# Nanobody design against a dinitrogenase iron-molybdenum cofactor biosynthesis domain-containing protein

The target is a dinitrogenase iron-molybdenum cofactor biosynthesis domain-containing protein from Clostridiales Family XVII. Incertae Sedis.

Target sequence: MDRVVCIPVDAQGQVDARWGRAARVALATVDSHQITSWNEVDVHWDTLHDEDGEGRHHARVAKFLMDNQVTDVAANHMGPGMARMLESMRLRTHLGVDGNAREVVERLAAKF

Starting nanobody, numbered sequentially: EVQLVESGGGLVQAGGSLRLSCVASGITIDGHIMAWYRQPPGNERDWVATIVEDSTRYADSVKGRFTVSRDNAKNTLYLQMNSLEPEDTATYYCWDNAYDIWGQGTLVTVSS

Predicted structure:
Amino acid sequence: MDRVVCIPVDAQGQVDARWGRAARVALATVDSHQITSWNEVDVHWDTLHDEDGEGRHHARVAKFLMDNQVTDVAANHMGPGMARMLESMRLRTHLGVDGNAREVVERLAAKF
Amino acid sequence: EVQLVESGGGLVQAGGSLRLSCVASGITIDGHIMAWYRQPPGNERDWVATIVEDSTRYADSVKGRFTVSRDNAKNTLYLQMNSLEPEDTATYYCWDNAYDIWGQGTLVTVSS
């Protein structure tokens, strides 16, 4: 069964420490413990978060994840409200990651 | 006063259909993450479906049989339940993520 991992990335391909304020994310499809596709998307959550209240921000993130059939989220940290929102959608969360985003997803894929 | 009120539950034979409604008052649900949960007798509350704007996500056990939708003009969330099975017997609750509020629930009983 395929997994789709969403991970925030900065301009250097590193994990962006701020999940909810990331400007850019990667969507990685994982099949048989290997990444089969890697697509980066400019989401601009950093600027859009400042324009809306918390509820609208959570809705924006949720809609993106649902539209892209995301199954797993990897991030350094996230607030409890965002974590509860992700759980309500039965998404798996992998916290405490840092460093090279692709390498992070490769390590996660090996354990799927 | 902020309220979610579910209705449309009842007794139905296996294979039948029901449509549940959740009417919100005191808040506007437009733009909110909304969800349906259910609590089978003697069990914990389980997630059923989530909707944000036109994006939806379903528990595996209901995919293809249940459809969540909303009518923002009526401030109402719906759950269309088709091909009902005895395992679908539960009290169904709606939930608004932004306000973290629940309705009182509506009982659905599916007889074999």

All structures and binding effects here are computed predictions, not measurements.

## Trial 1: D30R + I33V

This pair of CDR1 changes is predicted to diminish binding. The binder's Ile33 lies against target His58, Ala59, Ala62 and Met85, while the shorter valine reaches only Ala59 and Met85. Position 30 has no lasting contact as aspartate or arginine. CDR3 picks up contacts with target His58, Arg84 and Met85, which evidently do not compensate. The smaller side chain at 33 may be responsible, though the changes are not separated. The starting design remains the baseline.

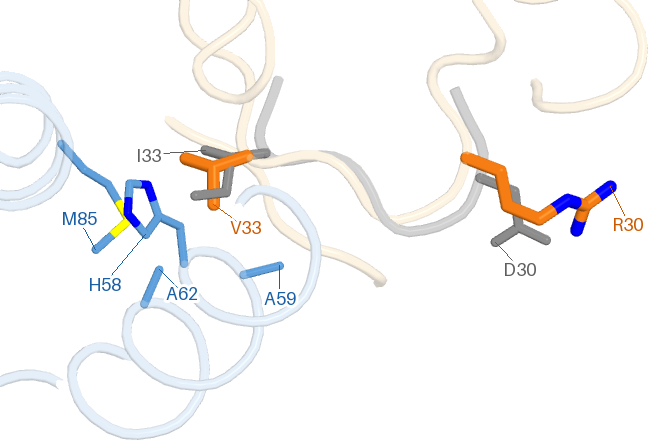
I33V + D30R near target His58, Ala59, Ala62 and Met85, with old side chains gray, new ones orange and target residues blue. These views use one predicted model apiece and draw its polar contacts as dashes; some don't hold up in repeat predictions, and the text doesn't count them.

## Trial 2: D30N + S55A

The variant is expected to be a much weaker binder and is dropped. In the baseline, CDR2 Ser55 hydrogen-bonds to target Lys63 and Asp67 and rests against Met66. Alanine lacks the hydroxyl for such bonds, and the complex can no longer be modelled reliably. Since the binder's Asp30 has no stable contact to lose, the serine is the likelier cause.

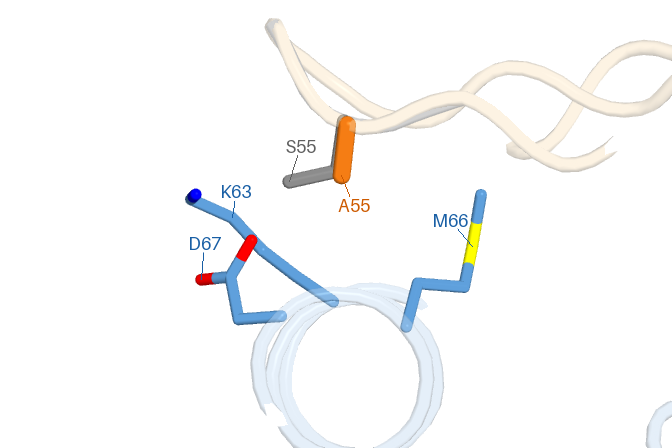
S55A beside target Lys63, Met66 and Asp67.

## Trial 3: T28N + H32D

With these two CDR1 changes, the nanobody is predicted to bind better. Neither position engages the target consistently, before or after, and elsewhere the binder's Val52 loses touch with target Ala62. The contacts therefore do not explain the gain. Both changes enter the baseline.

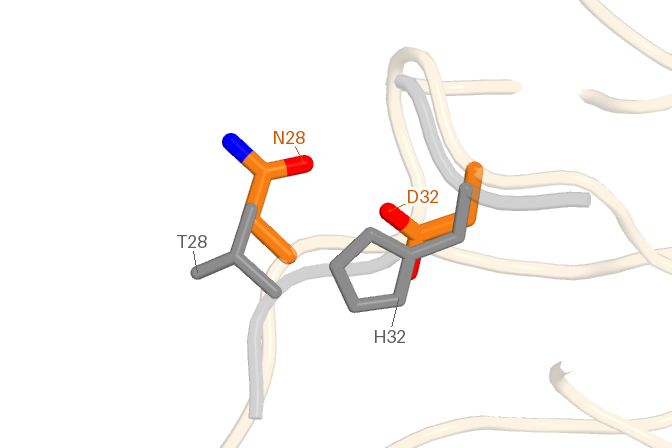
T28N + H32D, with no target residue close enough to draw.

## Trial 4: S55E

S55E is computed to be strongly unfavorable, so the serine stays. No dependable binding mode emerges. Glutamate could in principle pair with target Lys63, but it is longer than serine, cannot donate a side-chain hydrogen bond, and would bring negative charge toward target Asp67. A small, neutral hydroxyl seems better suited to serving these oppositely charged partners.

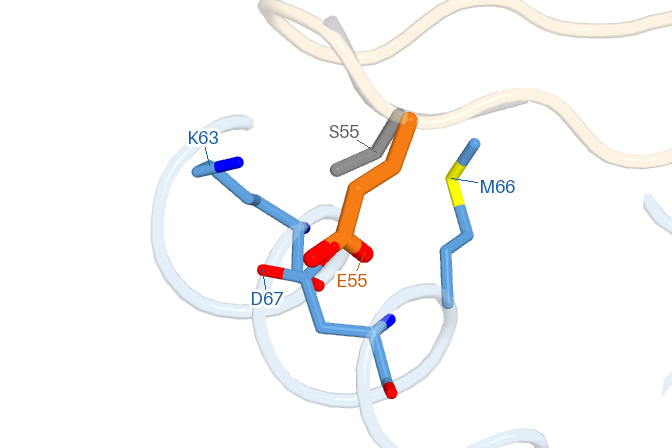
S55E laid onto the earlier design's pose, by target Lys63, Met66 and Asp67.

## Trial 5: E53D + T56G

These CDR2 changes are predicted to diminish binding sharply and are set aside. The binder's Glu53 lies along target Lys63, and Thr56 only grazes target Met66. Aspartate keeps the charge with less reach, while glycine makes the backbone more flexible. Either could unsettle the loop, but the variant's placement is too uncertain to tell.

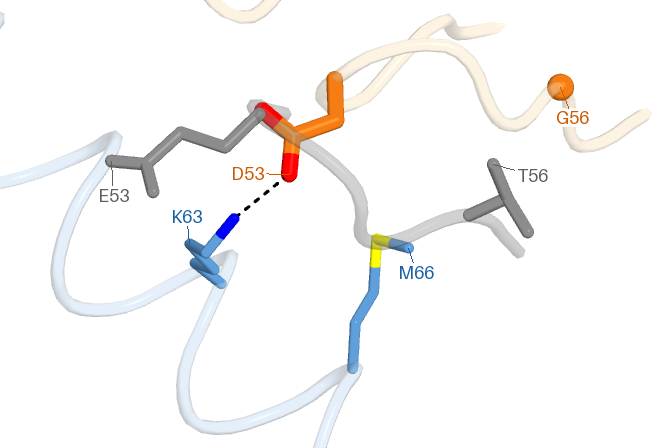
E53D + T56G near target Lys63 and Met66.

## Trial 6: I33L + N97F

This combination is expected to be a stronger binder. In CDR3, Asn97 only brushes target His58 and Met85, whereas phenylalanine settles against both and against Arg84. Meanwhile, the change to leucine at CDR1 position 33 gives up target His58, Ala59 and Ala62, keeping Met85.

An aromatic ring suits a surface made of histidine, methionine and arginine's long side chain, so Phe97 plausibly takes over some of the packing. Neither change is tested alone, and both are carried forward.

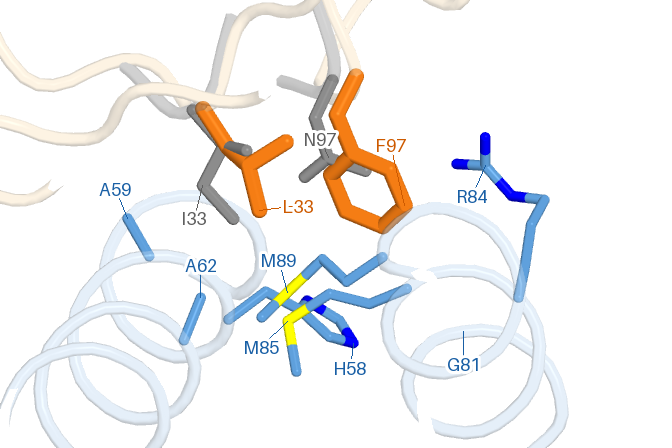
I33L + N97F among target His58, Ala59, Ala62, Arg84, Met85 and Met89.

## Trial 7: V52Y

With tyrosine at this CDR2 position, the design is predicted to bind far worse. The binder's Val52 nestles against Ala59, Lys63 and Met66 on a target helix, and the variant finds no convincing fit. A large ring probably cannot be accommodated where the loop approaches the helix so closely. Valine is retained.

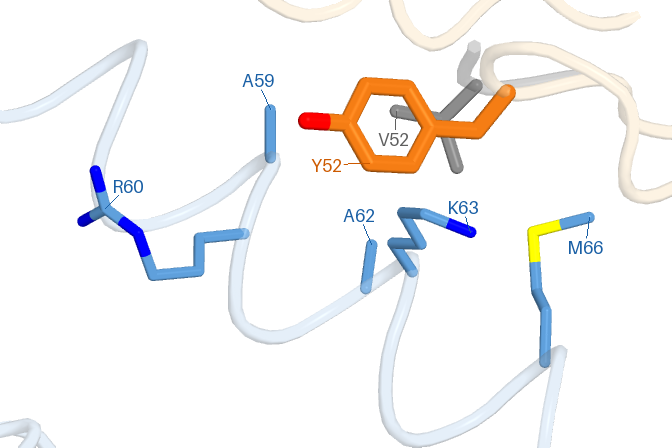
V52Y facing target Ala59, Ala62, Lys63 and Met66.

## Trial 8: T50E

T50E is predicted to boost binding. At the start of CDR2, Thr50 touches target Met66. Glutamate preserves that contact and adds a salt bridge to Arg90, in a target loop. The binder's Leu33 also shifts from target Met85 to Met89, and its Arg57 now sits close to the like-charged Arg90.

The new charge pair is the likely source of the gain, and the acid may also ease repulsion between the arginines. Glu50 joins the baseline.

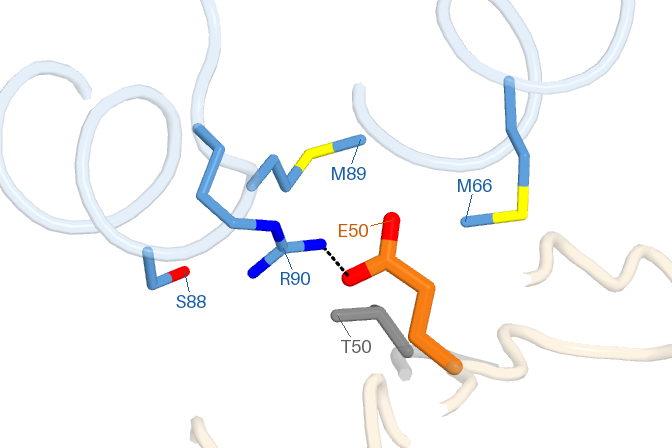
T50E with target Met66, Ser88, Met89 and Arg90.

## Trial 9: E50Y

Replacing that glutamate with tyrosine is computed to be highly unfavorable. The binder's Tyr50 contacts target Met66 and Met89 and hydrogen-bonds to the Ser88 backbone, but cannot form a salt bridge. Target Arg90 pairs with framework Asp46 instead. The binder's Leu33 gains target Ala62 and Met85, while Val52 loses Ala62, which it touches in the current baseline, and Arg57 loses its hydrogen bond to the Met89 backbone.

The added packing apparently cannot make up for the polar interactions it displaces. Glu50 stays.

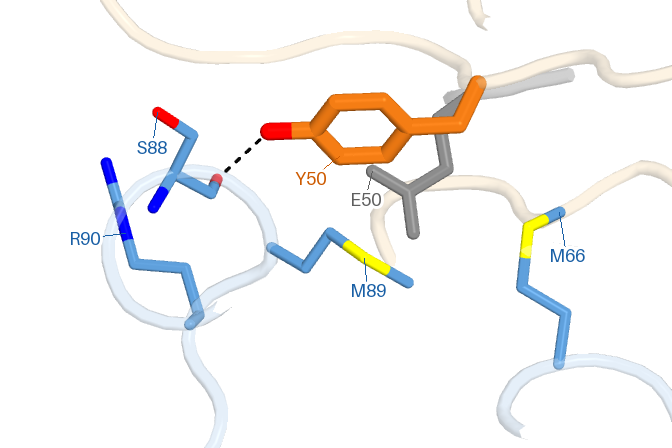
E50Y with target Met66, Ser88, Met89 and Arg90.

## Trial 10: E53T + R57Y

A much weaker binder is expected from these CDR2 changes, and neither is kept. The binder's Arg57 lies across target Met66 and hydrogen-bonds to the Met89 backbone, an arrangement a rigid tyrosine may not reproduce. Threonine at 53 also removes an acidic side chain from beside target Lys63. The modelled complex is unreliable, leaving each change's share unknown.

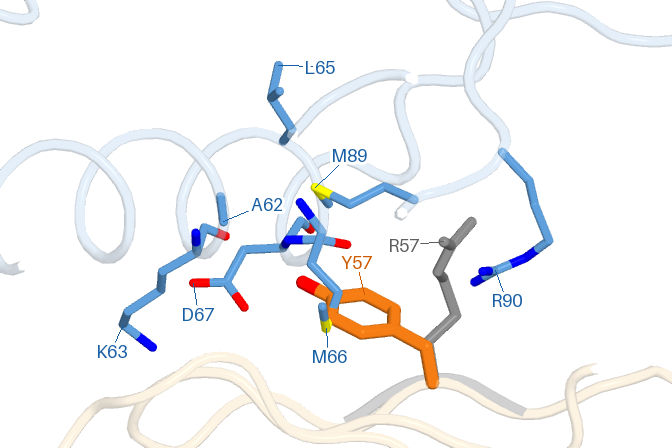
R57Y laid onto the earlier design's pose, near target Met66, Met89 and Arg90.

## Trial 11: D54N + R57P

This variant is predicted to bind much worse and is discarded. CDR2 Asp54 forms a salt bridge with target Lys63, which neutral asparagine cannot maintain. Proline at 57 has no side-chain donor for the target's Met89 backbone and constrains the binder's own backbone. Either change could explain why no well-defined complex results.

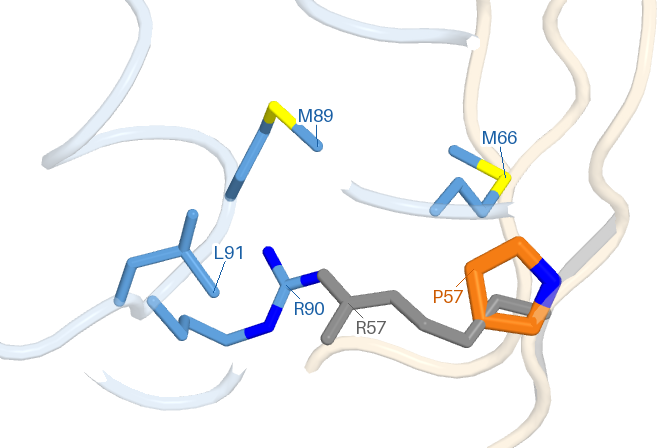
R57P laid onto the earlier design's pose, near target Met66, Met89, Arg90 and Leu91.

## Trial 12: R57P + W95G

Together these changes are computed to be very unfavorable, leaving the baseline as it is. Besides removing the binder's Arg57, they strip away the CDR3 Trp95 ring that rests on target Ser88. Glycine offers nothing in its place and may loosen the loop. The binding mode is unresolved, and with proline also present, the tryptophan's own importance cannot be judged.

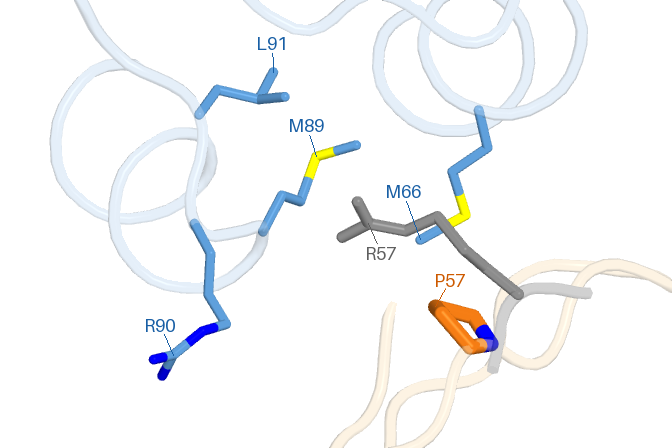
R57P near target Met66, Met89, Arg90 and Leu91.

## Trial 13: R57F

On its own, R57F is predicted to diminish binding greatly. Phenylalanine would remove the like-charge pairing with target Arg90 and could in principle pack against Met66, yet no credible complex forms. This single change shows that position 57 matters by itself. Arginine's flexible reach and its hydrogen bond to the target's Met89 backbone seem to outweigh any repulsion, consistent with the tyrosine and proline variants. Arg57 remains.

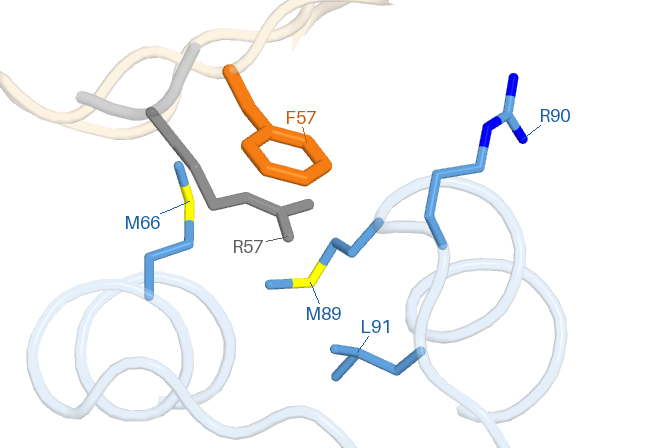
R57F near target Met66, Met89, Arg90 and Leu91.

## Trial 14: V52I + F97L

The nanobody is expected to be a far weaker binder with this pair, which is not adopted. Its Val52 fits against target Ala59, Ala62, Lys63 and Met66, where isoleucine adds bulk. Its Phe97 covers target His58, Arg84 and Met85, with a backbone hydrogen bond to Arg84, and leucine lacks that flat ring. Both changes preserve hydrophobicity, so shape may be the problem, although the variant cannot be placed with any certainty.

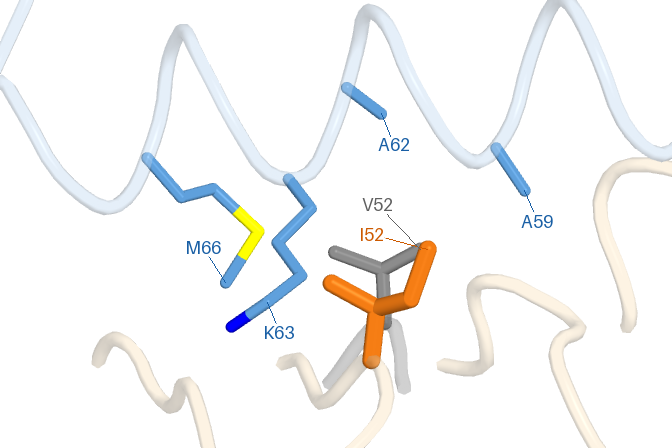
V52I facing target Ala59, Ala62, Lys63 and Met66.

## Trial 15: S55D + T56N

These neighboring CDR2 changes are predicted to diminish binding severely and are left out. The structure gives no trustworthy contacts. Like glutamate before it, aspartate at 55 replaces the hydroxyl with a negative charge near target Asp67. That seems a likelier cause than altering Thr56, which just skims target Met66, though asparagine may contribute.

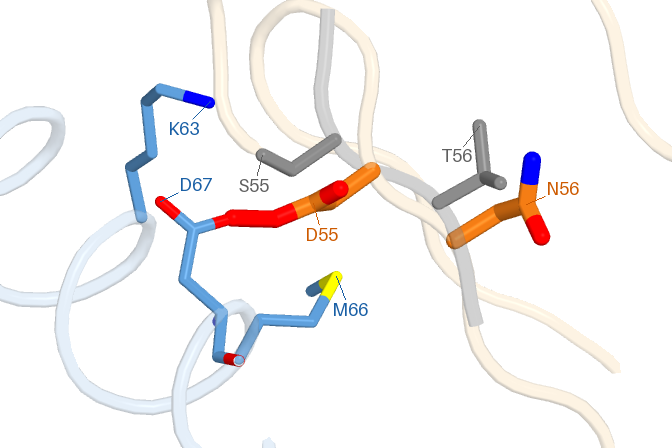
S55D + T56N near target Lys63, Met66 and Asp67.

## Trial 16: F97W

Enlarging this CDR3 ring is computed to be strongly unfavorable. Tryptophan keeps phenylalanine's contacts with target His58, Arg84 and Met85, including the backbone hydrogen bond to Arg84. The bigger ring may fit less comfortably, but the unchanged contacts do not account for the loss. Phe97 is kept.

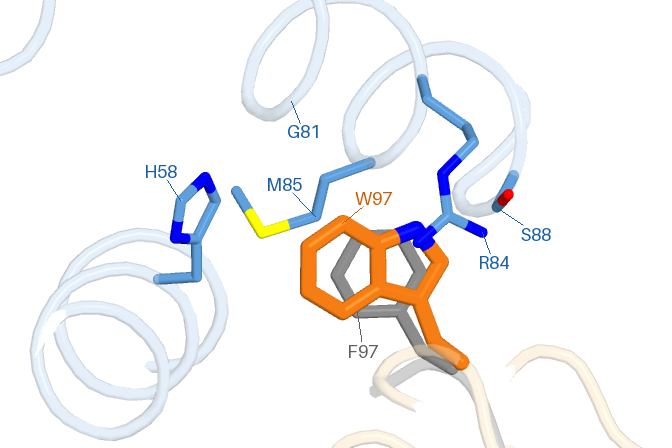
F97W among target His58, Gly81, Arg84, Met85 and Ser88.

## Trial 17: G31A + V52I

This design is predicted to bind far worse, and the baseline stands. CDR1 position 31 only brushes target Ala59 as either glycine or alanine. Isoleucine at 52 keeps target Ala59, Lys63 and Met66 but loses Ala62, and the binder's Phe97 exchanges target His58 for Ser88. Extra bulk at 52 may nudge the nanobody out of position, in keeping with the earlier variants there, but an effect of Ala31 cannot be excluded.

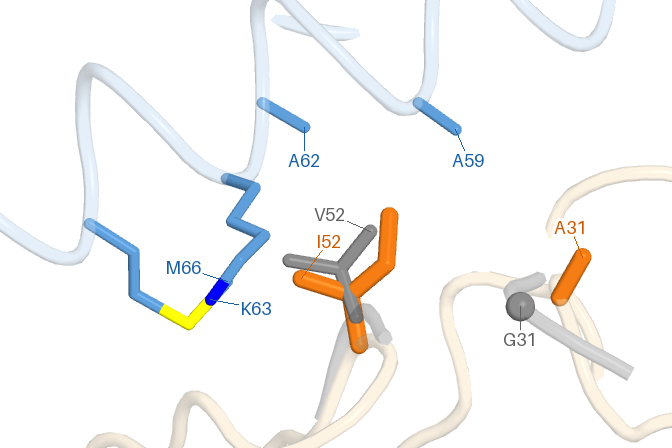
V52I + G31A near target Ala59, Ala62, Lys63 and Met66.

## The final design

The best design comes from trial 8 and carries T28N + H32D + I33L + T50E + N97F. It is predicted to bind far better than the starting nanobody, with a confidently modelled interface.

Final sequence: EVQLVESGGGLVQAGGSLRLSCVASGINIDGDLMAWYRQPPGNERDWVAEIVEDSTRYADSVKGRFTVSRDNAKNTLYLQMNSLEPEDTATYYCWDFAYDIWGQGTLVTVSS

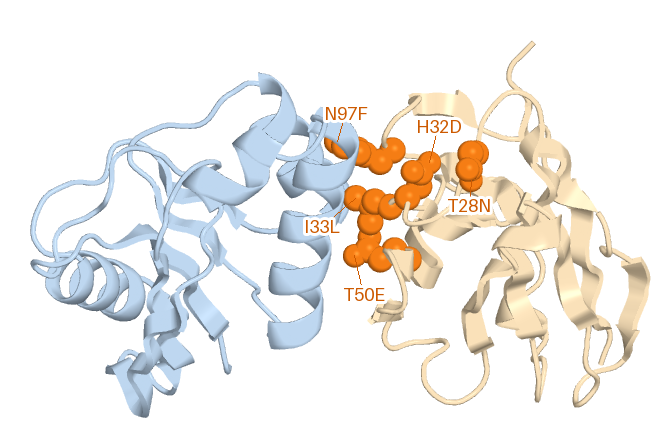
The final complex, with the target pale blue, the binder pale orange and side chains that differ from the start as orange spheres.

## What this target wants from a binder

Along the target helix spanning Ala59 to Asp67, the predictions favor a closely fitting CDR2. That means a compact hydrophobic valine at 52, acidic Glu53 and Asp54 beside target Lys63, and a small hydroxyl at 55 to engage both Lys63 and Asp67. The evidence for 53 and 54 comes only from paired changes.

At the target's Met89 and Arg90, they favor an acid at binder position 50 for the salt bridge and arginine at 57 to reach the backbone. Framework Tyr37 hydrogen-bonds to Arg90, Trp47 lies against it, and the binder's Leu33 contacts Met89. On the patch of target His58, Arg84 and Met85, phenylalanine at 97 is the preferred fit, with the binder's Trp95 covering nearby Ser88.

The predictions argue against larger residues at 52, acids or alanine at 55, rings or proline at 57, tyrosine at 50 and tryptophan at 97. Added bulk or extra contacts alone do not improve modelled binding here, and the favored side chains appear to match both the space and the polar partners available.